Q: The target is an IPExxxVDY family protein from unclassified Bacteroidota: MKKKVIKLQINTEFKLIGIVSRLSAYKLSWLFNKEINTEFKQTHDLVLKSPGKDKVFVVFESDTNKDVTYRLIENKNDSGTLIRQLSNVDFLLKIDGGFSDKNIEHLIKKMRSIDDIIASLSIDILTLKQKEISLLN

The starting minibinder is: QSEEERKRAAKKFLENLRELKEIAKEKGLSYRDFERVINIFAQQNPELAARFPGTIKKVLEEYREWIKSQ

Computed backbone of the complex, before any changes:
């Protein structure tokens, strides 16, 4: 039997913020639109196929400007955990495009001012496995 | 990485750890929620967390005592 090797092209030039909150993805996306002027709209769910029961994670996407895209990704719910090493993180905010470290610090501080956000922290994608990074594309 | 860069990284790690505690106090986090935050922080800084396990434990214990004093 031939060994099938599938090599995924993984974008590693994004920033990641971990969010701890008891809000639903829907309420969190709405609060971000209200409080930090994002335009989050629900997009396709992230589905992890598995024997017996699929894991389904809600995703919102916002194009606030032409150079930056935000994706709000549910990391935990009753179906499971998307990035298992980040089991303490409820949501992941993926930021694609031209975003400086200073802008990340400002965004984190702004999110921390929202009462229902328990914590927001920068996640170093170099601490993630390649398989985990591929799930976020 | 120079010795000076390693010292700077360790100093920043310890400063961030204490800043997280002060933010947690401002938000009134439960101990369980603070522990979740510290666990995320340690997972994101594994080499430094391995060098300062006693300090991490102390920060958690100081927060528990602070909650009791409220």
């Amino acid at each position: 039997m031939k060994k099938k090797v599938i090599k995924l092209q993984i974008n590693t030039e994004f920033k990641l913020i971990g969010i701890v909150s008891r809000l639903s993805a829907y309420k969190l996306s709405w609060l971000f639109n209200k409080e930090i002027n994002t335009e989050f709209k629900q997009t396709h769910d992230l589905v992890l196929k598995s024997p017996g029961k699929d894991k389904v994670f809600v995703v919102f996407e916002s194009d606030t400007n032409k150079d930056v895209t935000y994706r709000l990704i549910e990391n935990k719910n009753d179906s499971g955990t998307l990035i298992r090493q980040l089991s303490n993180v409820d949501f992941l905010l993926k930021i694609d495009g031209g975003f400086s470290d200073k802008n990340i610090e400002h965004l984190i501080k702004k999110m921390r001012s929202i009462d229902d956000i328990i914590a927001s922290l920068s996640i170093d994608i170099l601490t993630l496995k390649q398989k985990e990074i591929s799930l976020l594309n | 990485q120079s010795e000076e860069e390693r010292k700077r990284a360790a100093k920043k790690f310890l400063e961030n750890l204490r800043e997280l505690k002060e933010i947690a106090k401002e938000k009134g986090l439960s101990y369980r929620d603070f522990e979740r935050v510290i666990n995320i922080f340690a997972q994101q800084n594994p080499e430094l967390a391995a060098r300062f396990p006693g300090t991490i434990k102390k920060v958690l214990e100081e927060y528990r005592e602070w909650i009791k004093s409220q």

A: Every structure here is a computer model, and every binding outcome is a prediction drawn from those models rather than a measurement.

Q: Should I expect I23L with I56V to boost binding?

A: Yes, a boost is predicted. In the binder's first helix, Leu23 packs against target Arg112 as isoleucine did, while position 56 in the fourth helix makes no lasting contact either way. Binder Leu20 loses its contact with target Leu121. These contacts don't explain the gain, and neither mutation can be credited alone. Both enter the parent, the best design so far.

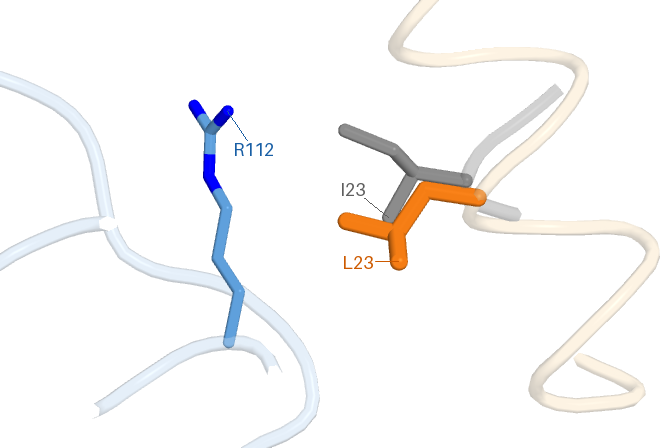
I23L beside target Arg112, with the old side chain gray, the new one orange and target residues blue. The close-ups each come from a single predicted structure, whose polar contacts are dashed; the text counts only contacts that most of the models share.

Q: Which way does binding move with L29W and K58E?

A: Downward, in the prediction. Binder Leu29, in a loop, rests on target Ile118. Tryptophan keeps that contact, hydrogen-bonds to the Ile118 backbone and reaches Ala119, and binder Val37 picks up target Leu121. Position 58 stays out of contact. The added contacts leave the decline unexplained, and the parent stands.

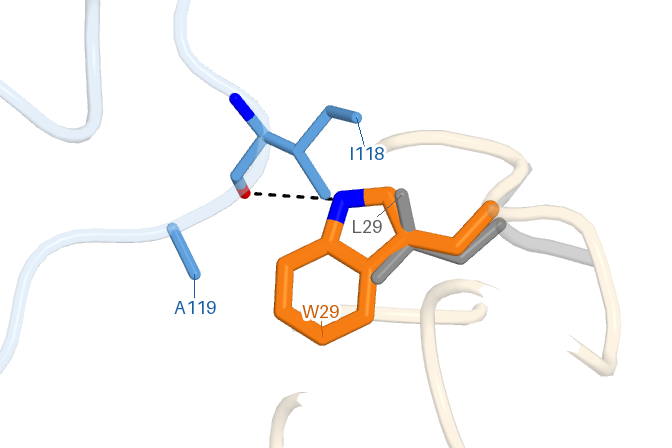
L29W with target Ile118 and Ala119.

Q: Do R36H and I40Y leave binding better or worse than the parent's?

A: Far worse, with no reliable bound arrangement predicted. In the binder's second helix, Arg36 forms a salt bridge with target Asp90 and hydrogen-bonds to the Asn88 backbone, while Ile40 packs against target Asn88, Val89 and Leu121. Histidine is shorter and mostly uncharged, and tyrosine is bulkier, so either could be responsible.

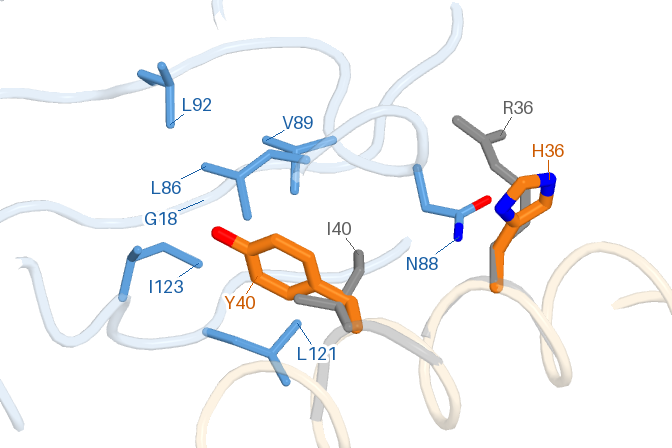
R36H and I40Y laid onto the parent's pose, near target Asn88, Val89 and Leu121.

Q: Q44P would impair recognition of the target. True?

A: True, severely: the prediction finds no convincing pose. Binder Gln44 lies against target Ile123 and hydrogen-bonds to Thr127 and the Asp124 backbone. Proline cannot make those bonds and may also distort the second helix.

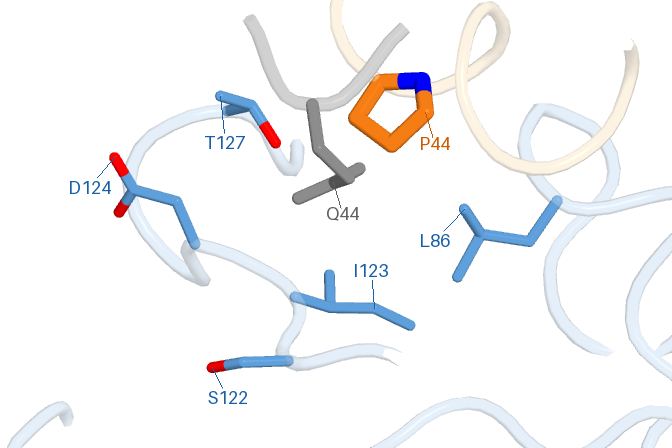
Q44P with target Ile123, Asp124 and Thr127.

Q: Could D33N with R36K give a tighter hold?

A: No, a much looser hold is predicted, with no dependable pose. Binder Asp33 pairs with target Arg22, and asparagine removes its charge. Lysine keeps the charge at 36 but may not bridge target Asp90 and Asn88 as arginine's branched tip can. Their effects can't be separated here.

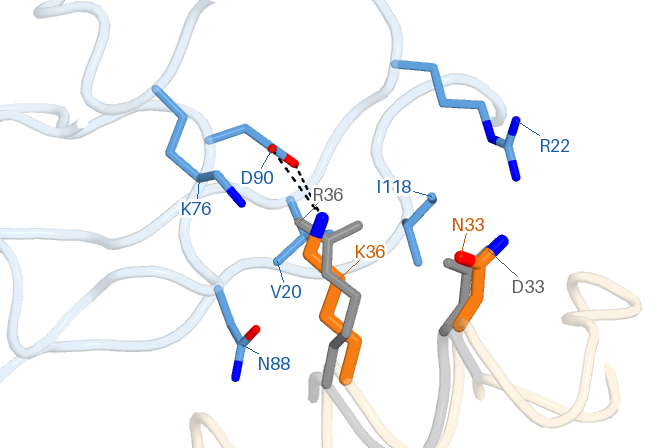
D33N and R36K with target Arg22, Asn88 and Asp90.

Q: Is D33M likely to improve binding?

A: No, expect a steep decline, as the modelled binder finds no settled position. Methionine might still touch target Ile118, as Asp33 does, but cannot form the salt bridge with Arg22. Both replacements tried here lack negative charge, which suggests that the charge matters.

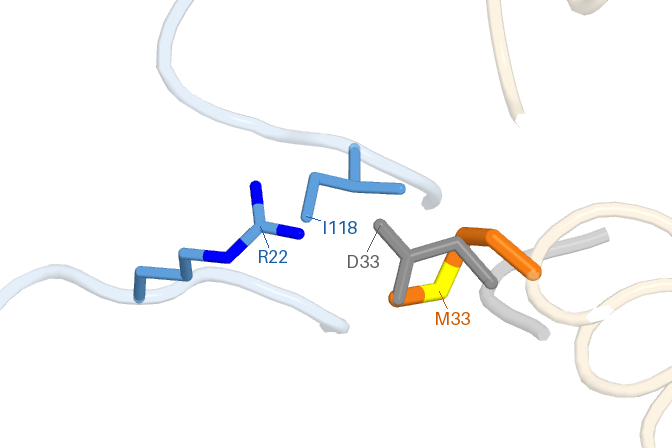
D33M with target Arg22 and Ile118.

Q: In which direction do K27A and F41A shift binding?

A: Sharply downward, with no trustworthy complex predicted. Binder Lys27 hydrogen-bonds to the backbone of target Arg112, Ile114 and Ile117, and binder Phe41 packs against target Leu121. Alanine removes both the bonding amine and the aromatic ring, and either loss could matter.

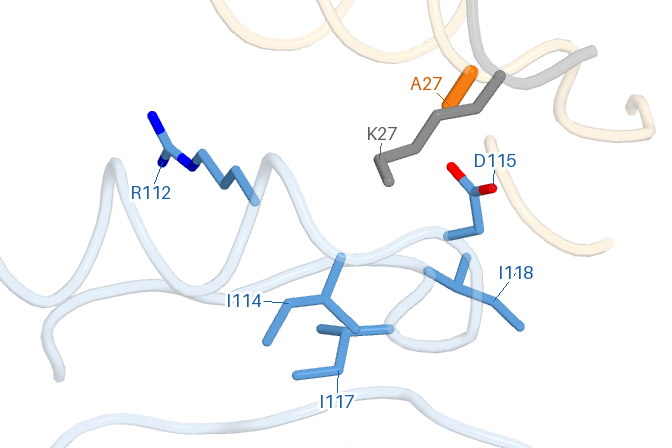
K27A with target Arg112, Ile114 and Ile117.

Q: Is binding better or worse with I67V?

A: Neither; predicted binding is about equal. This fourth-helix position has no steady contact with the target before or after. Binder Lys27 gains some packing on target Arg112, to no evident benefit, and the parent keeps Ile67.

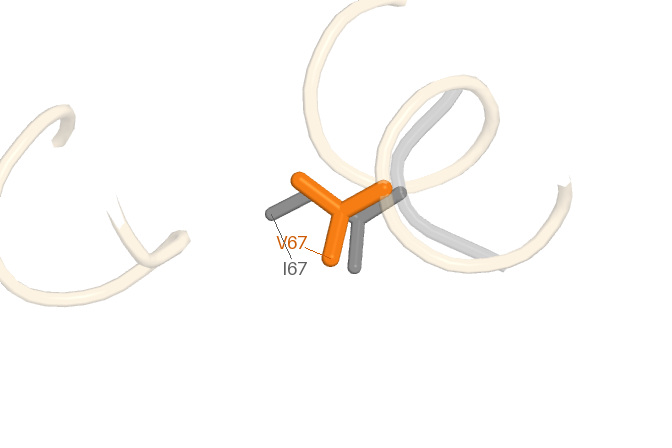
I67V, with no target residue close enough to draw.

Q: Suppose I say K27L with Q44M would impair recognition. Is that so?

A: Yes, a severe impairment is predicted, and the pose becomes uncertain. Both replacements offer hydrophobic bulk, but neither reproduces the hydrogen bonds of binder Lys27 and Gln44. Polar tips probably matter at one or both sites.

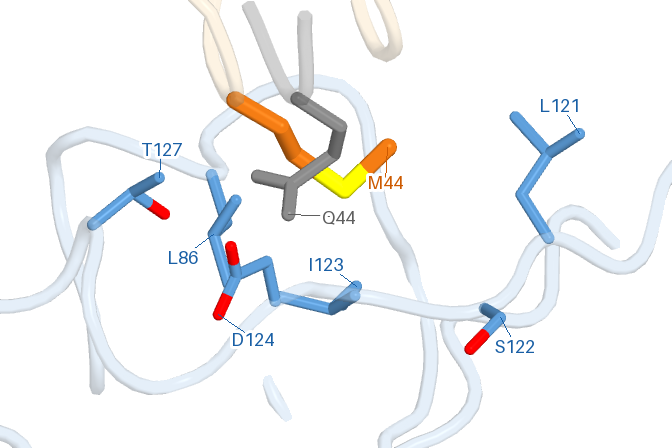
Q44M with target Ile123, Asp124 and Thr127.

Q: Could N16E tighten the binder's grip?

A: Yes, a tighter grip is predicted. Binder Asn16, in the first helix, has no steady partner, whereas glutamate forms a salt bridge with target Arg112. Binder Lys12 also pairs with target Glu105. The longer, negative side chain plausibly suits the exposed arginine, and N16E joins the parent.

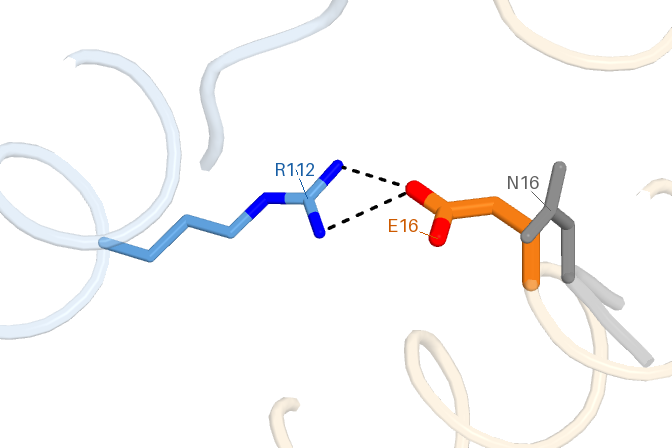
N16E with target Arg112.

Q: Should I expect a boost from K57E?

A: Yes, a boost is likely in the prediction. Neither residue at this fourth-helix position makes steady contact with the target, so contacts offer no explanation. The charge reversal might act at a distance or through the binder's fold. K57E is carried forward.

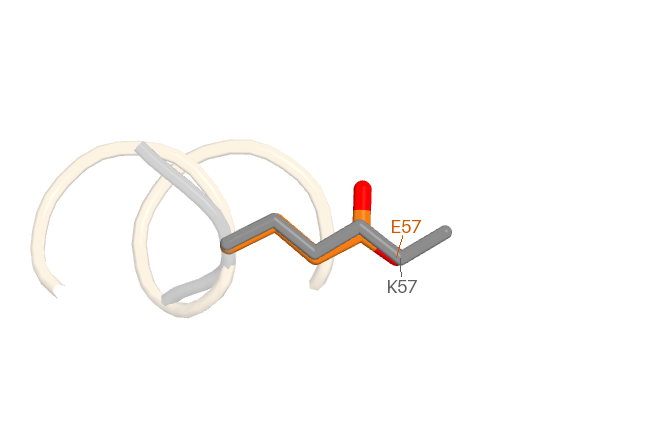
K57E, with no target residue close enough to draw.

Q: What direction does binding take with I40V?

A: Steeply downward, as modelled. Binder Val40 still packs against target Asn88 and Val89 but no longer reaches Leu121. Valine is just one carbon smaller, which suggests that this hydrophobic patch needs a close fit.

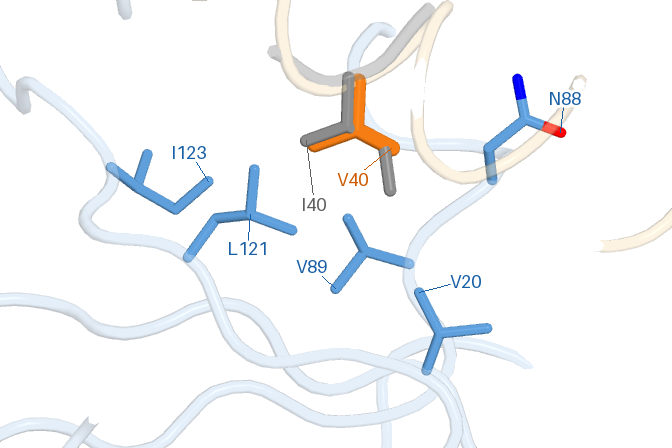
I40V with target Asn88, Val89 and Leu121.

Q: Does L29W with A50K come out better or worse than the parent?

A: Far worse, by prediction. Binder Trp29 again adds a bond to the target's Ile118 backbone and contact with Ala119. Position 50, in the third helix, stays out of contact. Tryptophan is common to both declines involving position 29, but its partners could contribute.

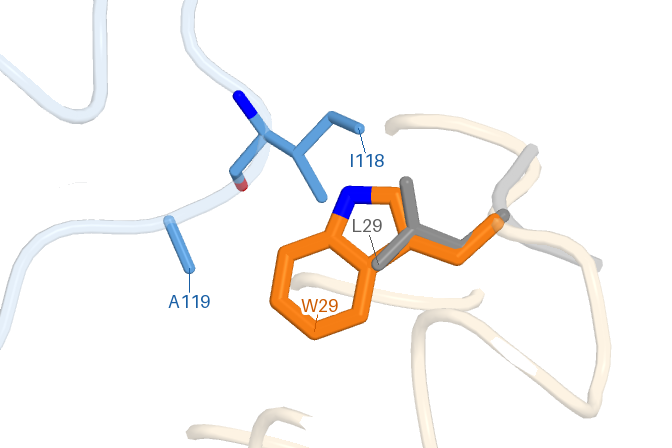
L29W with target Ile118 and Ala119.

Q: L29W with R32G would impair recognition. True?

A: True, and greatly, with no credible pose predicted. Binder Arg32 has no steady target contact, but glycine could loosen the second helix, close to where tryptophan replaces the Leu29 that rests on target Ile118. Neither effect is isolated.

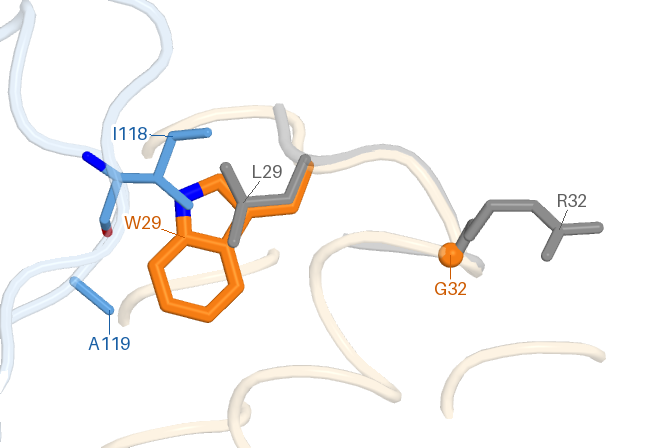
L29W and R32G with target Ile118 and Ala119.

Q: Could E26R strengthen the hold?

A: No, the predicted hold stays similar. Although it neighbors binder Lys27, position 26 makes no lasting target contact with either charge. The parent keeps glutamate.

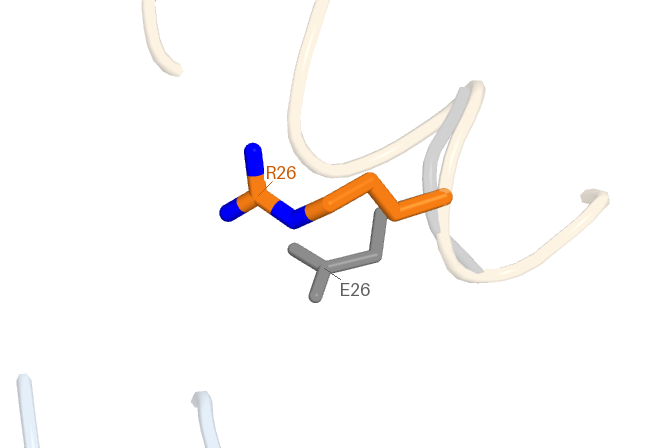
E26R, with no target residue close enough to draw.

Q: Should L29W with Q43E boost binding?

A: No, a large decline is predicted. Binder Trp29 makes its added contacts again, and Val37 gains target Leu121. Binder Gln43 hydrogen-bonds to the target's Gln85 backbone, whereas glutamate, lacking the amide donor, only grazes Gln85 and Asn88. That loss may contribute alongside the tryptophan.

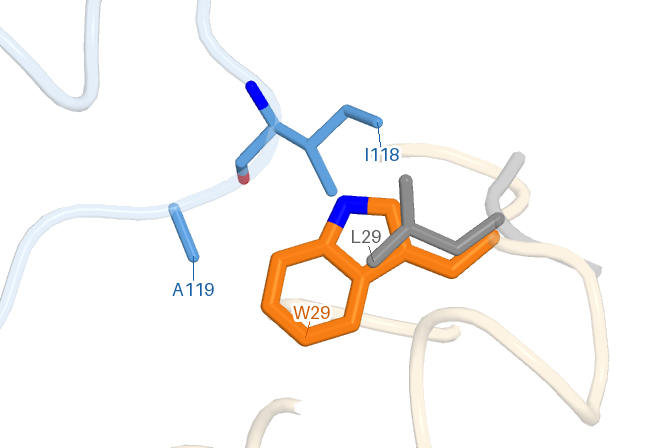
L29W with target Ile118 and Ala119.

Q: Which way does R8E move binding?

A: Neither way appreciably, in the prediction. This early first-helix position has no stable target contact as arginine or glutamate, so adding negative charge is apparently not enough in itself. The parent is unchanged.

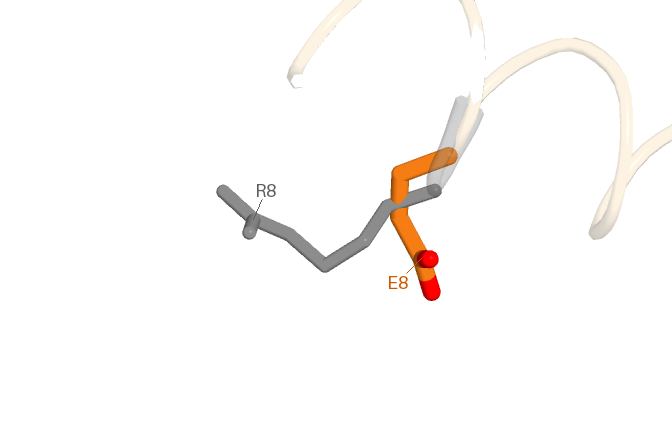
R8E, with no target residue close enough to draw.

Q: Is L29W alone better or worse than the parent?

A: Far worse, the prediction says, which shows that tryptophan suffices for a decline. It makes the same contacts with target Ile118 and Ala119, while target Leu121 gains binder Val37 and loses Ile40. The large ring may shift how the second helix sits, though the lost Ile40 contact does not appear in the other tryptophan trials.

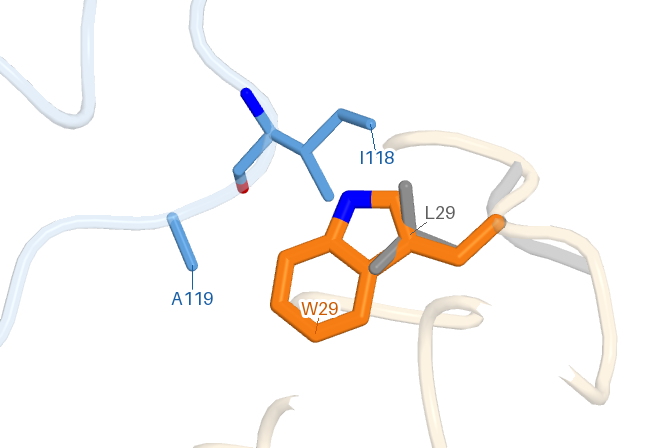
L29W with target Ile118 and Ala119.

Q: A24G with L29W would impair recognition. True?

A: True, a large impairment is predicted. Binder position 24, in the first helix, has no steady target contact as alanine or glycine, and Trp29 meets target Ile118 and Ala119 as before. Any room that glycine frees fails to rescue the tryptophan.

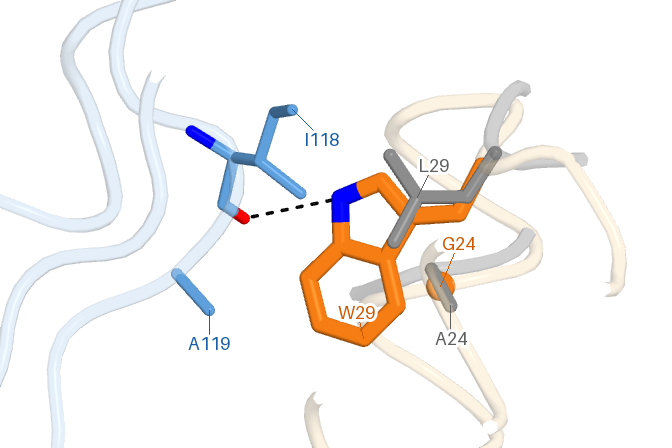
A24G and L29W with target Ile118 and Ala119.

Q: Which design is best overall?

A: The one carrying N16E, I23L, I56V and K57E, predicted to bind far better than the start, with a confidently modelled interface: QSEEERKRAAKKFLEELRELKELAKEKGLSYRDFERVINIFAQQNPELAARFPGTVEKVLEEYREWIKSQ

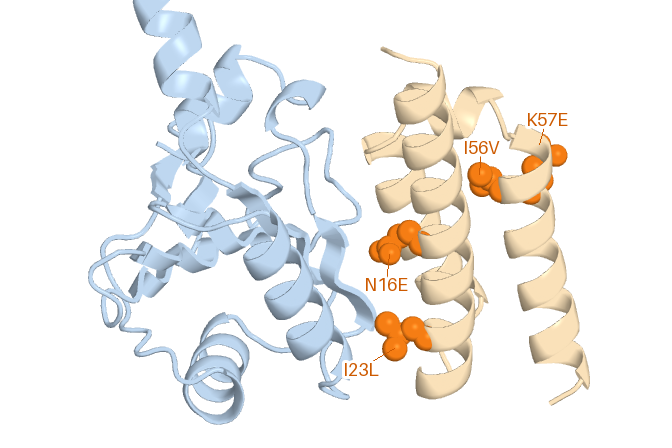
The final complex, with the target pale blue, the binder pale orange and side chains that differ from the start as orange spheres.

Q: What does this target want from a binder?

A: The predictions favor a close hydrophobic fit surrounded by well-placed polar groups. The binder's second helix carries most of it: Ile40 and Phe41 meet target Leu121, and Val37 meets Ala119. Around them, binder Asp33 supplies a negative charge for target Arg22, Arg36 a positive one for Asp90, and Gln43 and Gln44 amides for the Gln85 backbone and for Asp124 and Thr127.

From the first helix, the models favor Glu16 and Leu23 against target Arg112, with Lys27 bonding to the nearby backbone, followed by a leucine at loop position 29 on target Ile118. Glu57 helps without steady contact. Support for Leu23, Lys27, Arg36, Phe41 and Gln43 comes only from paired mutations, and Val37 is untested.

The predictions argue against tryptophan at 29 despite its extra contacts, against shrinking Ile40, against removing the charge at 33 and against proline at 44.